Changing an antibody against an ArsR-family regulator

The target is an ArsR-family transcriptional regulator from Acidobacteriota.

Target sequence: MAHAALSLDRFLHAIADPTRRRILCALREKGGCSLDKETGLCASDIEQRVKLAQPTVSHHMRILEKAGVVEAKREGHWRWYRRNEKLIAEMMRGLKGQL

Starting antibody, with the heavy chain (HC) and light chain (LC) each numbered sequentially: VH: EVQLVESGGGLVQPGGSLRLSCAASGLIDDHDYMSWVRQAPGKGLEWVSVFDDEGKKYNADSVKGRFTISRDNSKNTLYLQMNSLRAEDTAVYYCARINSAFASIVWGQGTTVTVSS VL: DIQMTQSPSSLSASVGDRVTITCRASQSIGRDLNWYQQKPGKAPKLLIYAASRLQSGVPSRFSGSGSGTDFTLTISSLQPEDFAIYYCQEDYLENGVPTFGPGTKVDIK

Co-folded model of the target and the binder:
């Protein structure tokens, strides 16, 4: 279990970038590779919505995933992402409590 | 935008060996599957060897123990070492790159292997 | 091992026809099924992934459906460029390497 301050610091680093915040907004929508989920996108859907090159999207998705802000699931060969809403809500409450 | 180019095919006698190469023109991602898929003349497609997104290697039973897939990241190149070749290994061999995250697959043009006396 | 079958093995059709191709897996594979098109002398082209998802750049006349063991590729109005061989392919990754179906040839009538 990560220390609450360390978890908040990782979260804040993950969302500090404007591009990663745009990606998180895009992930509130359902895309072509959502595998019948109500929300979530594959990286190609993210690329289309944020209009960035694939290496840039991959870089940002890795950062968000390592921080736990997004989750990835593989089905067959294919991968999709969704927001970790529970973690985001917890971190926002933690931030509010420190300000 | 990524292109794959196979090479190393040719005529070889039964029991012989060949090494196929597949050069990629662009970056290969952590989430890529790299594969060899073959098609014998007038026949369907057969997936023969996989280098998965965790670096694990798998072979179809038809080539197990005879073929070895490998990868050189510094050269963006995939290899298939084919040993103890048999007439039934005669096929066009395609290199394939699956991008799991972007839900896409790229194929090379194929290289022909003929195993004949 | 997962065995894949396709029906029919071949068919003849006219431009404008609705074409249906079926694929059956020897065990449940969920939605881990892709459809490929192949023209003579060319590498295969991915049409449908995850049973029903249309690949980018593929015309909307192509659609896929099914789950479990039974899957269908439908071409709603056949076009001249659609005459090809169609393969289903499972990617239920417990088996290591994927398996192709034997293919369905769609010929001009």
């Amino acid at each position: 279990m990560a220390h609450a301050a360390l978890s908040l610091d990782r979260f804040l680093h993950a969302i500090a970038d404007p591009t990663r915040r745009r990606i998180l907004c895009a992930l509130r929508e359902k895309g072509g590779c959502s595998l019948d989920k109500e929300t979530g996108l594959c990286a190609s859907d993210i690329e289309q919505r944020v209009k960035l090159a694939q290496p840039t999207v991959s870089h940002h998705m890795r950062i968000l995933e390592k921080a736990g802000v997004v989750e990835a699931k593989r089905e067959g060969h294919w991968r999709w992402y969704r927001r970790n809403e529970k973690l985001i809500a917890e971190m926002m409450r933690g931030l509010k409590g420190q300000l | 935008e990524v292109q794959l180019v196979e090479s190393g095919g040719g005529l070889v006698q039964p029991g012989g060996s060949l090494r196929l190469s597949c050069a990629a023109s662009g970056l290969i991602d952590d989430h890529d599957y790299m594969s060899w898929v073959r098609q014998a003349p007038g026949k369907g497609l057969e997936w023969v060897s996989v280098f998965d997104d965790e670096g694990k290697k798998y072979n179809a039973d038809s080539v197990k123990g005879r073929f070895t897939i490998s990868r050189d990241n510094s050269k963006n190149t995939l290899y298939l070492q084919m040993n103890s070749l048999r007439a039934e290994d005669t096929a066009v061999y395609y290199c394939a790159r699956i991008n799991s995250a972007f839900a896409s697959i790229v194929w090379g043009q194929g290289t022909t292997v003929t195993v004949s006396s | 091992d997962i065995q894949m079958t396709q029906s029919p093995s071949s068919l003849s059709a006219s431009v404008g026809d609705r074409v249906t191709i079926t694929c059956r897996a020897s065990q449940s594979i969920g939605r881990d099924l892709n459809w490929y098109q192949q023209k003579p002398g060319k590498a295969p082209k991915l049409l449908i992934y995850a049973a029903s998802r249309l690949q980018s750049g593929v015309p909307s006349r192509f659609s896929g459906s099914g789950s479990g063991t039974d899957f269908t590729l439908t071409i709603s109005s056949l076009q001249p460029e659609d005459f090809a061989i169609y393969y289903c392919q499972e990617d239920y990754l417990e088996n290591g390497v994927p398996t192709f179906g034997p293919g369905t040839k769609v010929d001009i009538k």

The structures and binding effects described here may be plausible, but all are computed and none is measured.

1. What does HC H31Q/F102N do to the starting design, our first parent? H31 rests against target R79, and F102 against target A43, E47, Q54 and V57. Prediction: The pair is strongly disfavored by the calculation, and no reliable complex emerges. A small polar amide probably cannot cover the surface that the phenyl ring did, though either change could be responsible.

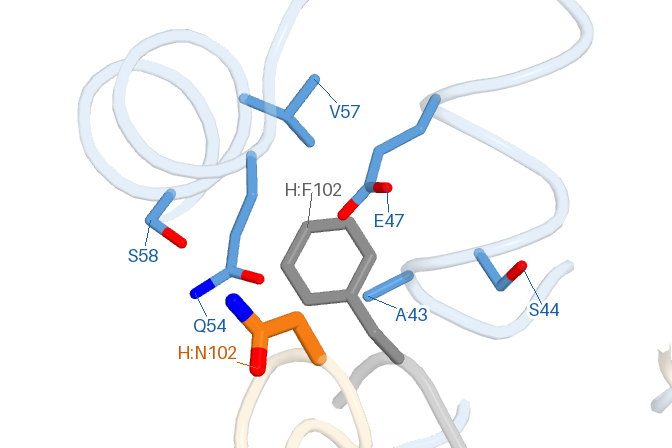
HC F102N near target A43, E47, Q54 and V57, with the old side chain gray, the new one orange and target residues blue. The close-ups each come from a single predicted structure, whose polar contacts are dashed; the text goes by what most predictions agree on, which may be fewer bonds.

2. How about HC S100A/A101Q? S100 hydrogen-bonds to the backbone of target H77 and lies against target R79. S100 and A101 also form backbone-to-backbone bonds with target R79 and A43, respectively. Prediction: This is predicted to boost binding and becomes the parent. A100 gives up the H77 bond, but both backbone pairings survive. Q101 packs against target A43 and S58 and hydrogen-bonds to S58 and Y81, while HC F102 also reaches S58. Glutamine's length and polar tip likely explain the gain, although neither change is tested alone.

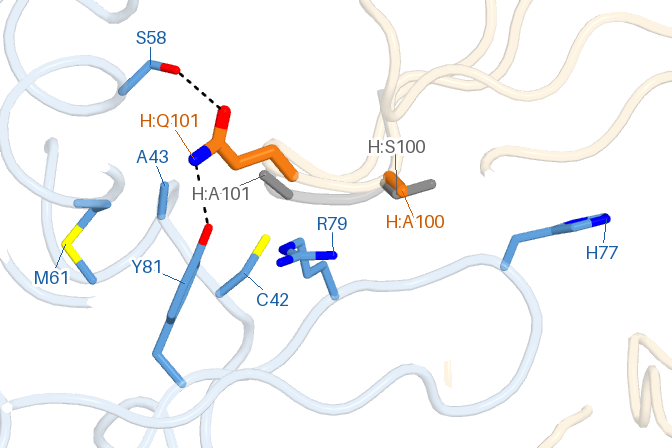
HC S100A/A101Q amid target A43, S58, H77, R79 and Y81.

3. LC Y49, a framework residue, leans on target W78. What follows from LC Y49N? Prediction: The calculation favors it, and the parent takes it on. N49 still touches W78, so an aromatic ring seems unnecessary here. No new contact explains the improvement.

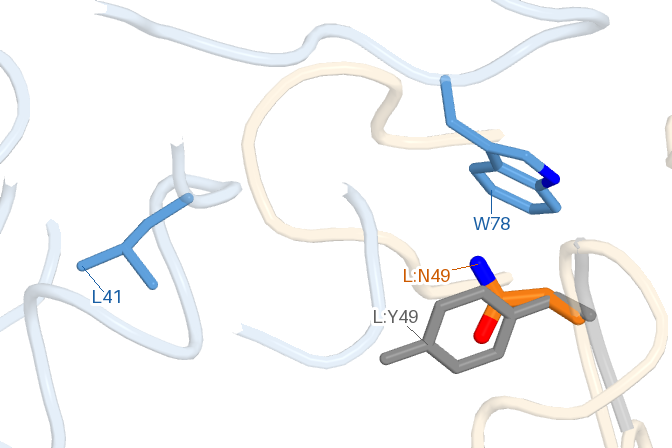
LC Y49N with target L41 and W78.

4. Suppose we combine HC S104P with LC R31K? S104 only grazes target W78, and R31 lies against target L35. Prediction: The combination is heavily disfavored, with no dependable binding pose, so the parent stays. Proline may distort the HC CDR3 loop, or lysine may be a poor substitute for arginine's broad, flat tip. This round cannot separate the two.

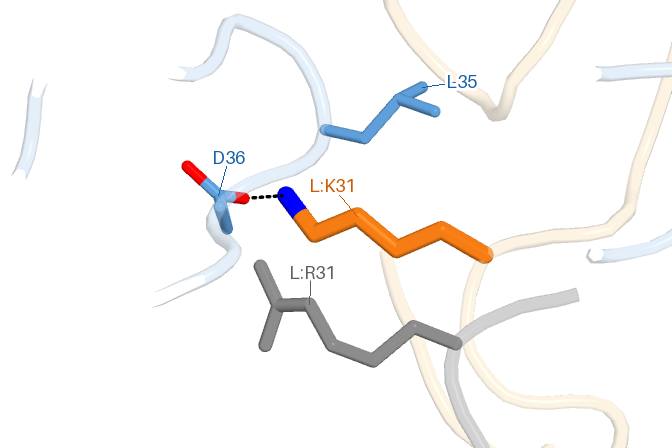
LC R31K beside target L35 and D36.

5. What happens with HC I98T and LC S52E/D91E? I98 packs against target H77 and W78, while S52 has no lasting contact. D91 nestles against target G76 and H77, hydrogen-bonding to the H77 backbone and to W78. Prediction: These changes are predicted to diminish binding sharply and are dropped. No trustworthy pose remains. Threonine offers the target's rings less nonpolar surface, and glutamate may overshoot aspartate's bonding partners, but no single change can be blamed.

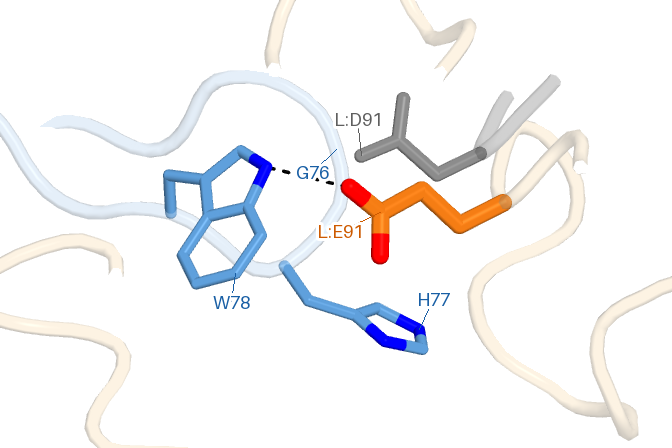
LC D91E at target G76, H77 and W78.

6. HC A103 and LC N34 both touch target W78, and N34 also hydrogen-bonds to it. How do HC A103P and LC N34F fare together? Prediction: The calculation strongly disfavors them and finds no convincing complex, leaving the parent in place. Phenylalanine cannot make asparagine's hydrogen bond and may crowd the tryptophan, though the pair does not isolate that effect.

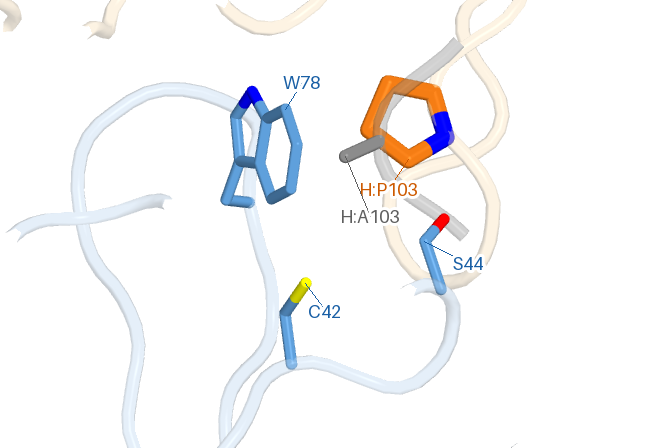
HC A103P near target C42, S44 and W78.

7. Does HC S104N matter, when the serine merely brushes target W78? Prediction: It is favored by the calculation and joins the parent. N104 hardly touches W78 either, but elsewhere LC R53 gains a hydrogen bond to target S44. Any benefit is probably indirect, perhaps through the shape of the loop.

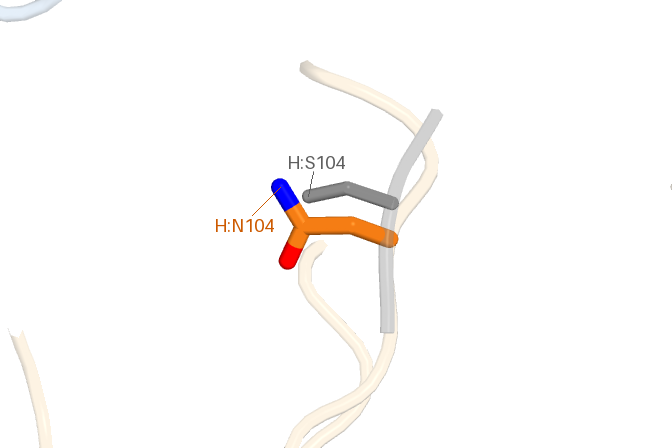
HC S104N, with no target residue close enough to be drawn.

8. HC H31 now both touches and hydrogen-bonds to target R79. What comes of HC H31Y? Prediction: Computed binding is essentially unchanged, and the parent keeps histidine. Tyrosine lies against target R62 and R79 and bonds to target E65. However, the hydrogen bond to R79 goes, as do those from HC Y33 to target R74 and LC R53 to target S44. Gains and losses seem to cancel.

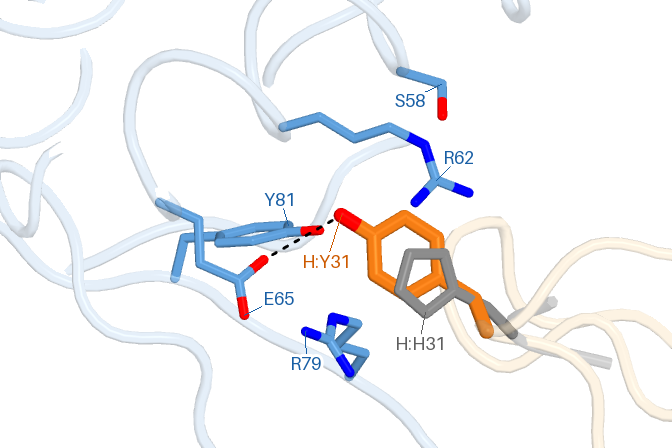
HC H31Y among target R62, E65 and R79.

9. LC A50 sits just within reach of target L35, E75 and W78. What is the effect of LC A50T? Prediction: It is predicted to diminish binding greatly and is not kept. T50 still only skims E75 and W78. LC R53 gains a salt bridge to target D45, but LC R31 loses its bridge to target D36, and HC H31 its hydrogen bond to target R79. The branched side chain may nudge its neighbors out of position.

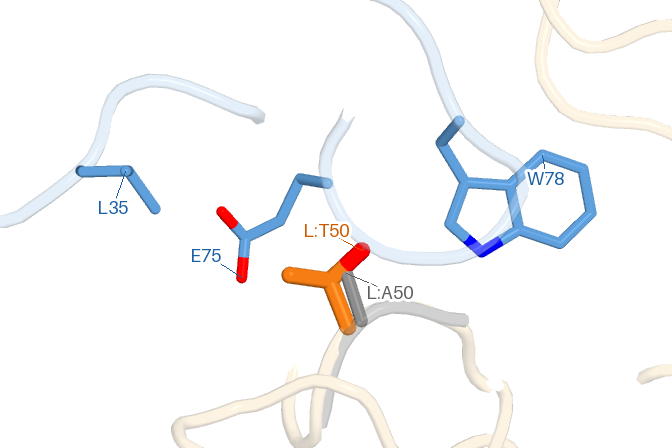
LC A50T with target L35, E75 and W78.

10. What about HC D53N/N99K? D53 forms a salt bridge with target R74, and N99 scarcely meets target W78. Prediction: The calculation disfavors the pair, so the parent stands. K99 hydrogen-bonds to target Q54, but neutral N53 has no salt bridge and just grazes target R79. HC Y33 also lets go of R74, and HC Q101 loses packing against target A43 and S58. Weakening the hold on R74 is a plausible cause, though lysine may contribute.

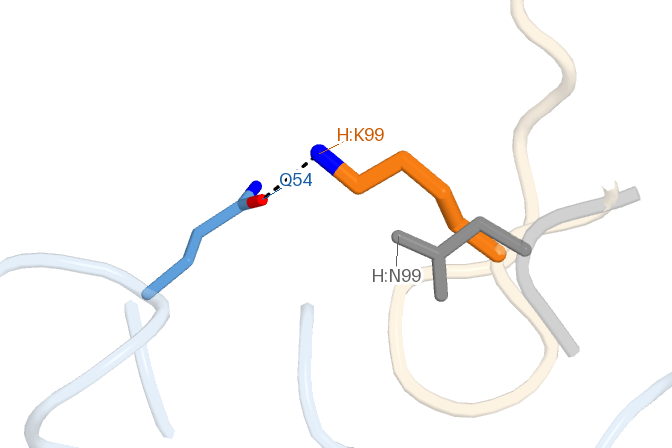
HC N99K next to target Q54.

11. LC E94 rests against target R74. What does LC E94D bring? Prediction: The calculation rates it about level with the parent, which retains glutamate. The shorter aspartate has no consistent target contact, and LC P98 slips off target H77. These contacts apparently contribute little in this parent.

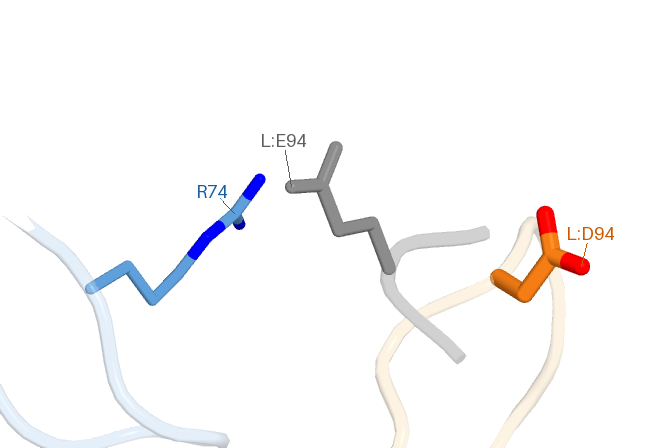
LC E94D near target R74.

12. LC D32 lies close to the like-charged target E75, packs against E75 and G76, and hydrogen-bonds to the G76 backbone. Which way does LC D32G go? Prediction: It is strongly disfavored and is discarded. Glycine removes the charge repulsion but makes no lasting contact, and LC R31 and S52 lose their bonds to target D36. Aspartate's hydrogen bond and support for the loop probably outweigh its awkward charge.

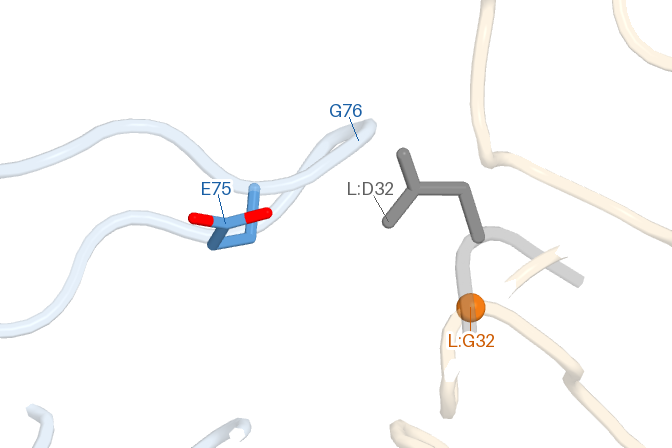
LC D32G beside target E75 and G76.

13. What if we make HC Y33H/N104W? Y33 hydrogen-bonds to target R74 and touches target H77, while N104 is barely in contact with target W78. Prediction: A large drop in binding is predicted, and the parent holds. H33 keeps the H77 contact but misses R74, and W104 bonds to target Q54. LC R31, D32 and P98 all lose packing, suggesting that the bulky tryptophan, the shorter histidine or both shift the fit.

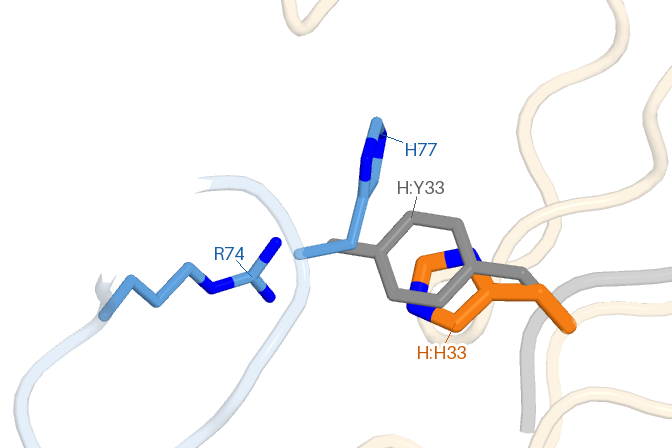
HC Y33H at target R74 and H77.

14. LC D91 still sits against target G76 and H77, bonding to the H77 backbone and W78. How does LC D91Y fare? Prediction: It is heavily disfavored by the calculation, with no credible pose, and aspartate stays. This change stands alone, so the position itself matters. A large ring probably cannot fit where the short carboxylate holds the target's loop.

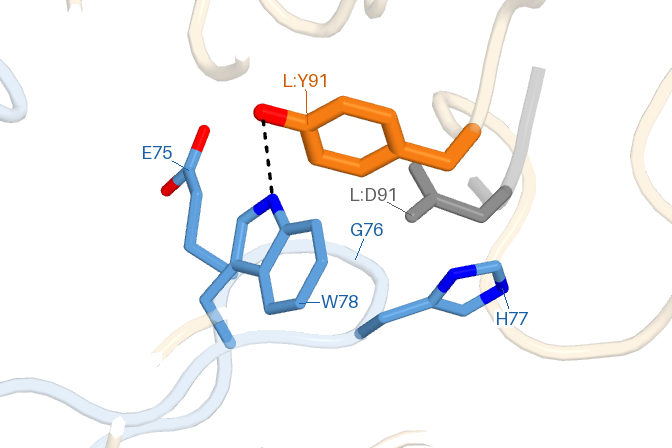
LC D91Y with target E75, G76, H77 and W78.

15. And LC N34W/D91P/P98N? N34 and D91 both hydrogen-bond to target W78, D91 also holds target G76 and H77, and P98 touches H77. Prediction: The trio is predicted to diminish binding severely and is set aside. No reliable complex forms in the model. Losing both polar partners of W78 would fit rounds 6 and 14, although the individual effects are unknown.

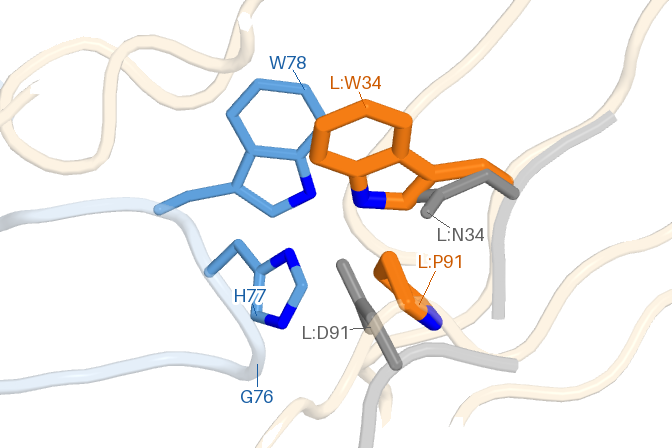
LC N34W/D91P at target G76, H77 and W78, with the variant laid onto the earlier design's pose.

16. What does HC Y33H do by itself, given tyrosine's bond to target R74 and contact with target H77? Prediction: The calculation disfavors it, so the parent keeps tyrosine. Histidine again touches H77 but seems too short to reach R74. The setback is smaller than in round 13, which suggests that N104W added a penalty there.

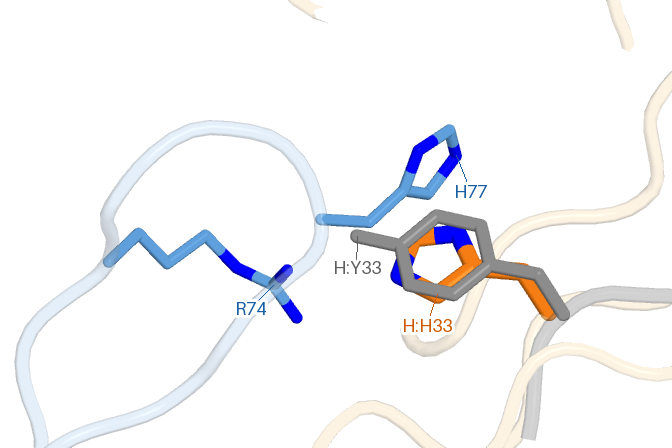
HC Y33H near target R74 and H77.

17. Where does HC I28T/E54D/A103P lead? I28 and E54 have no persistent target contacts, and A103 packs against target W78. Prediction: The set is predicted to boost binding and becomes the parent. P103 touches target C42 as well as W78, T28 brushes target P55, and D54 stays clear. The gain comes despite losing the bonds from HC D29 to target R62 and LC R53 to target S44. Proline may add packing and stiffen the loop, but the credit is shared. Its acceptance here points to LC N34F as the likelier problem in round 6.

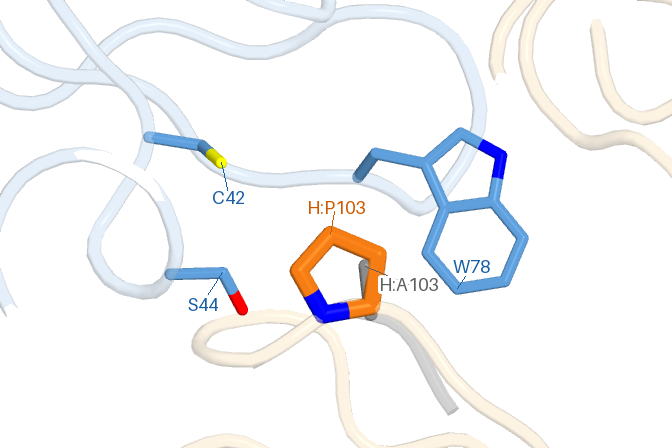
HC A103P against target C42 and W78.

18. LC R31 packs against target D36 and forms a salt bridge with it. What results from LC R31E? Prediction: The change is strongly disfavored, and arginine remains. E31 places a negative charge beside D36, so attraction likely turns into repulsion.

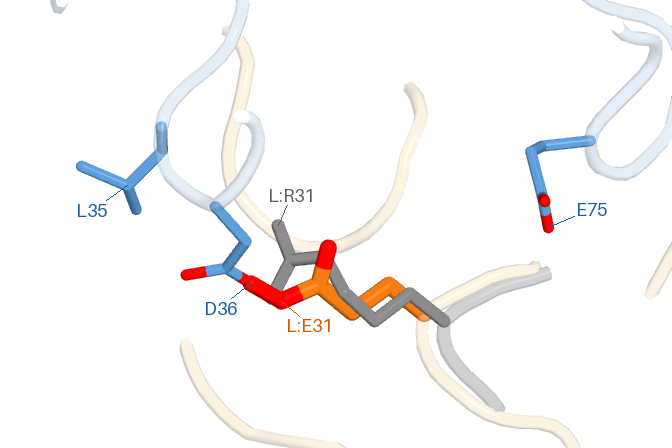
LC R31E with target L35, D36 and E75.

The best design is the parent from round 17, which carries HC I28T/E54D/S100A/A101Q/A103P/S104N and LC Y49N. It has a confidently modelled interface and is predicted to bind far better than the starting antibody.

Final sequence: VH: EVQLVESGGGLVQPGGSLRLSCAASGLTDDHDYMSWVRQAPGKGLEWVSVFDDDGKKYNADSVKGRFTISRDNSKNTLYLQMNSLRAEDTAVYYCARINAQFPNIVWGQGTTVTVSS VL: DIQMTQSPSSLSASVGDRVTITCRASQSIGRDLNWYQQKPGKAPKLLINAASRLQSGVPSRFSGSGSGTDFTLTISSLQPEDFAIYYCQEDYLENGVPTFGPGTKVDIK

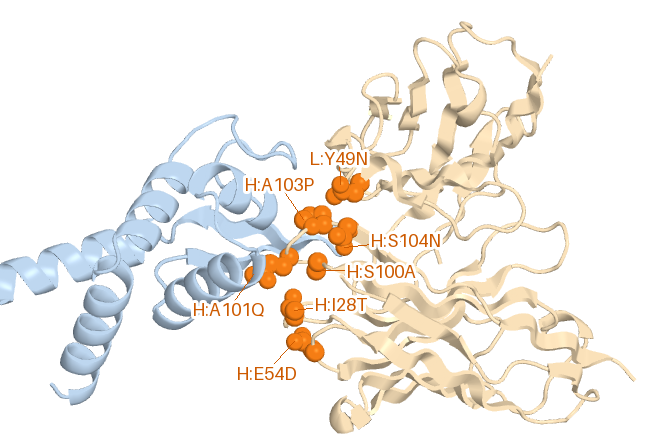
The whole final complex, with the target pale blue, the binder pale orange and side chains that differ from the start shown as orange spheres.

What does this target want from a binder? The predictions favor a close fit around target G76, H77 and W78. Short polar side chains at LC D32, N34 and D91 supply hydrogen bonds, while HC Y33, I98 and P103 and LC L46 and N49 supply packing. Nearby, HC A100 pairs with the backbone of target R79, the long polar HC Q101 reaches target S58 and Y81, and the aromatic HC F102 covers target A43, S44, Q54 and V57.

They also favor a positive charge at LC 31 facing target D36, and probably acidic partners for target R74, a role LC E94 fills in the final model. HC 31 accepts histidine or tyrosine, and asparagine is preferred to serine at HC 104.

The calculations argue against an acid at LC 31, glycine at LC 32, histidine at HC 33, and added bulk at LC 50 or 91. Less certainly, since these changes came with others, they also discourage large rings at LC 34 or HC 104 and removing the ring at HC 102.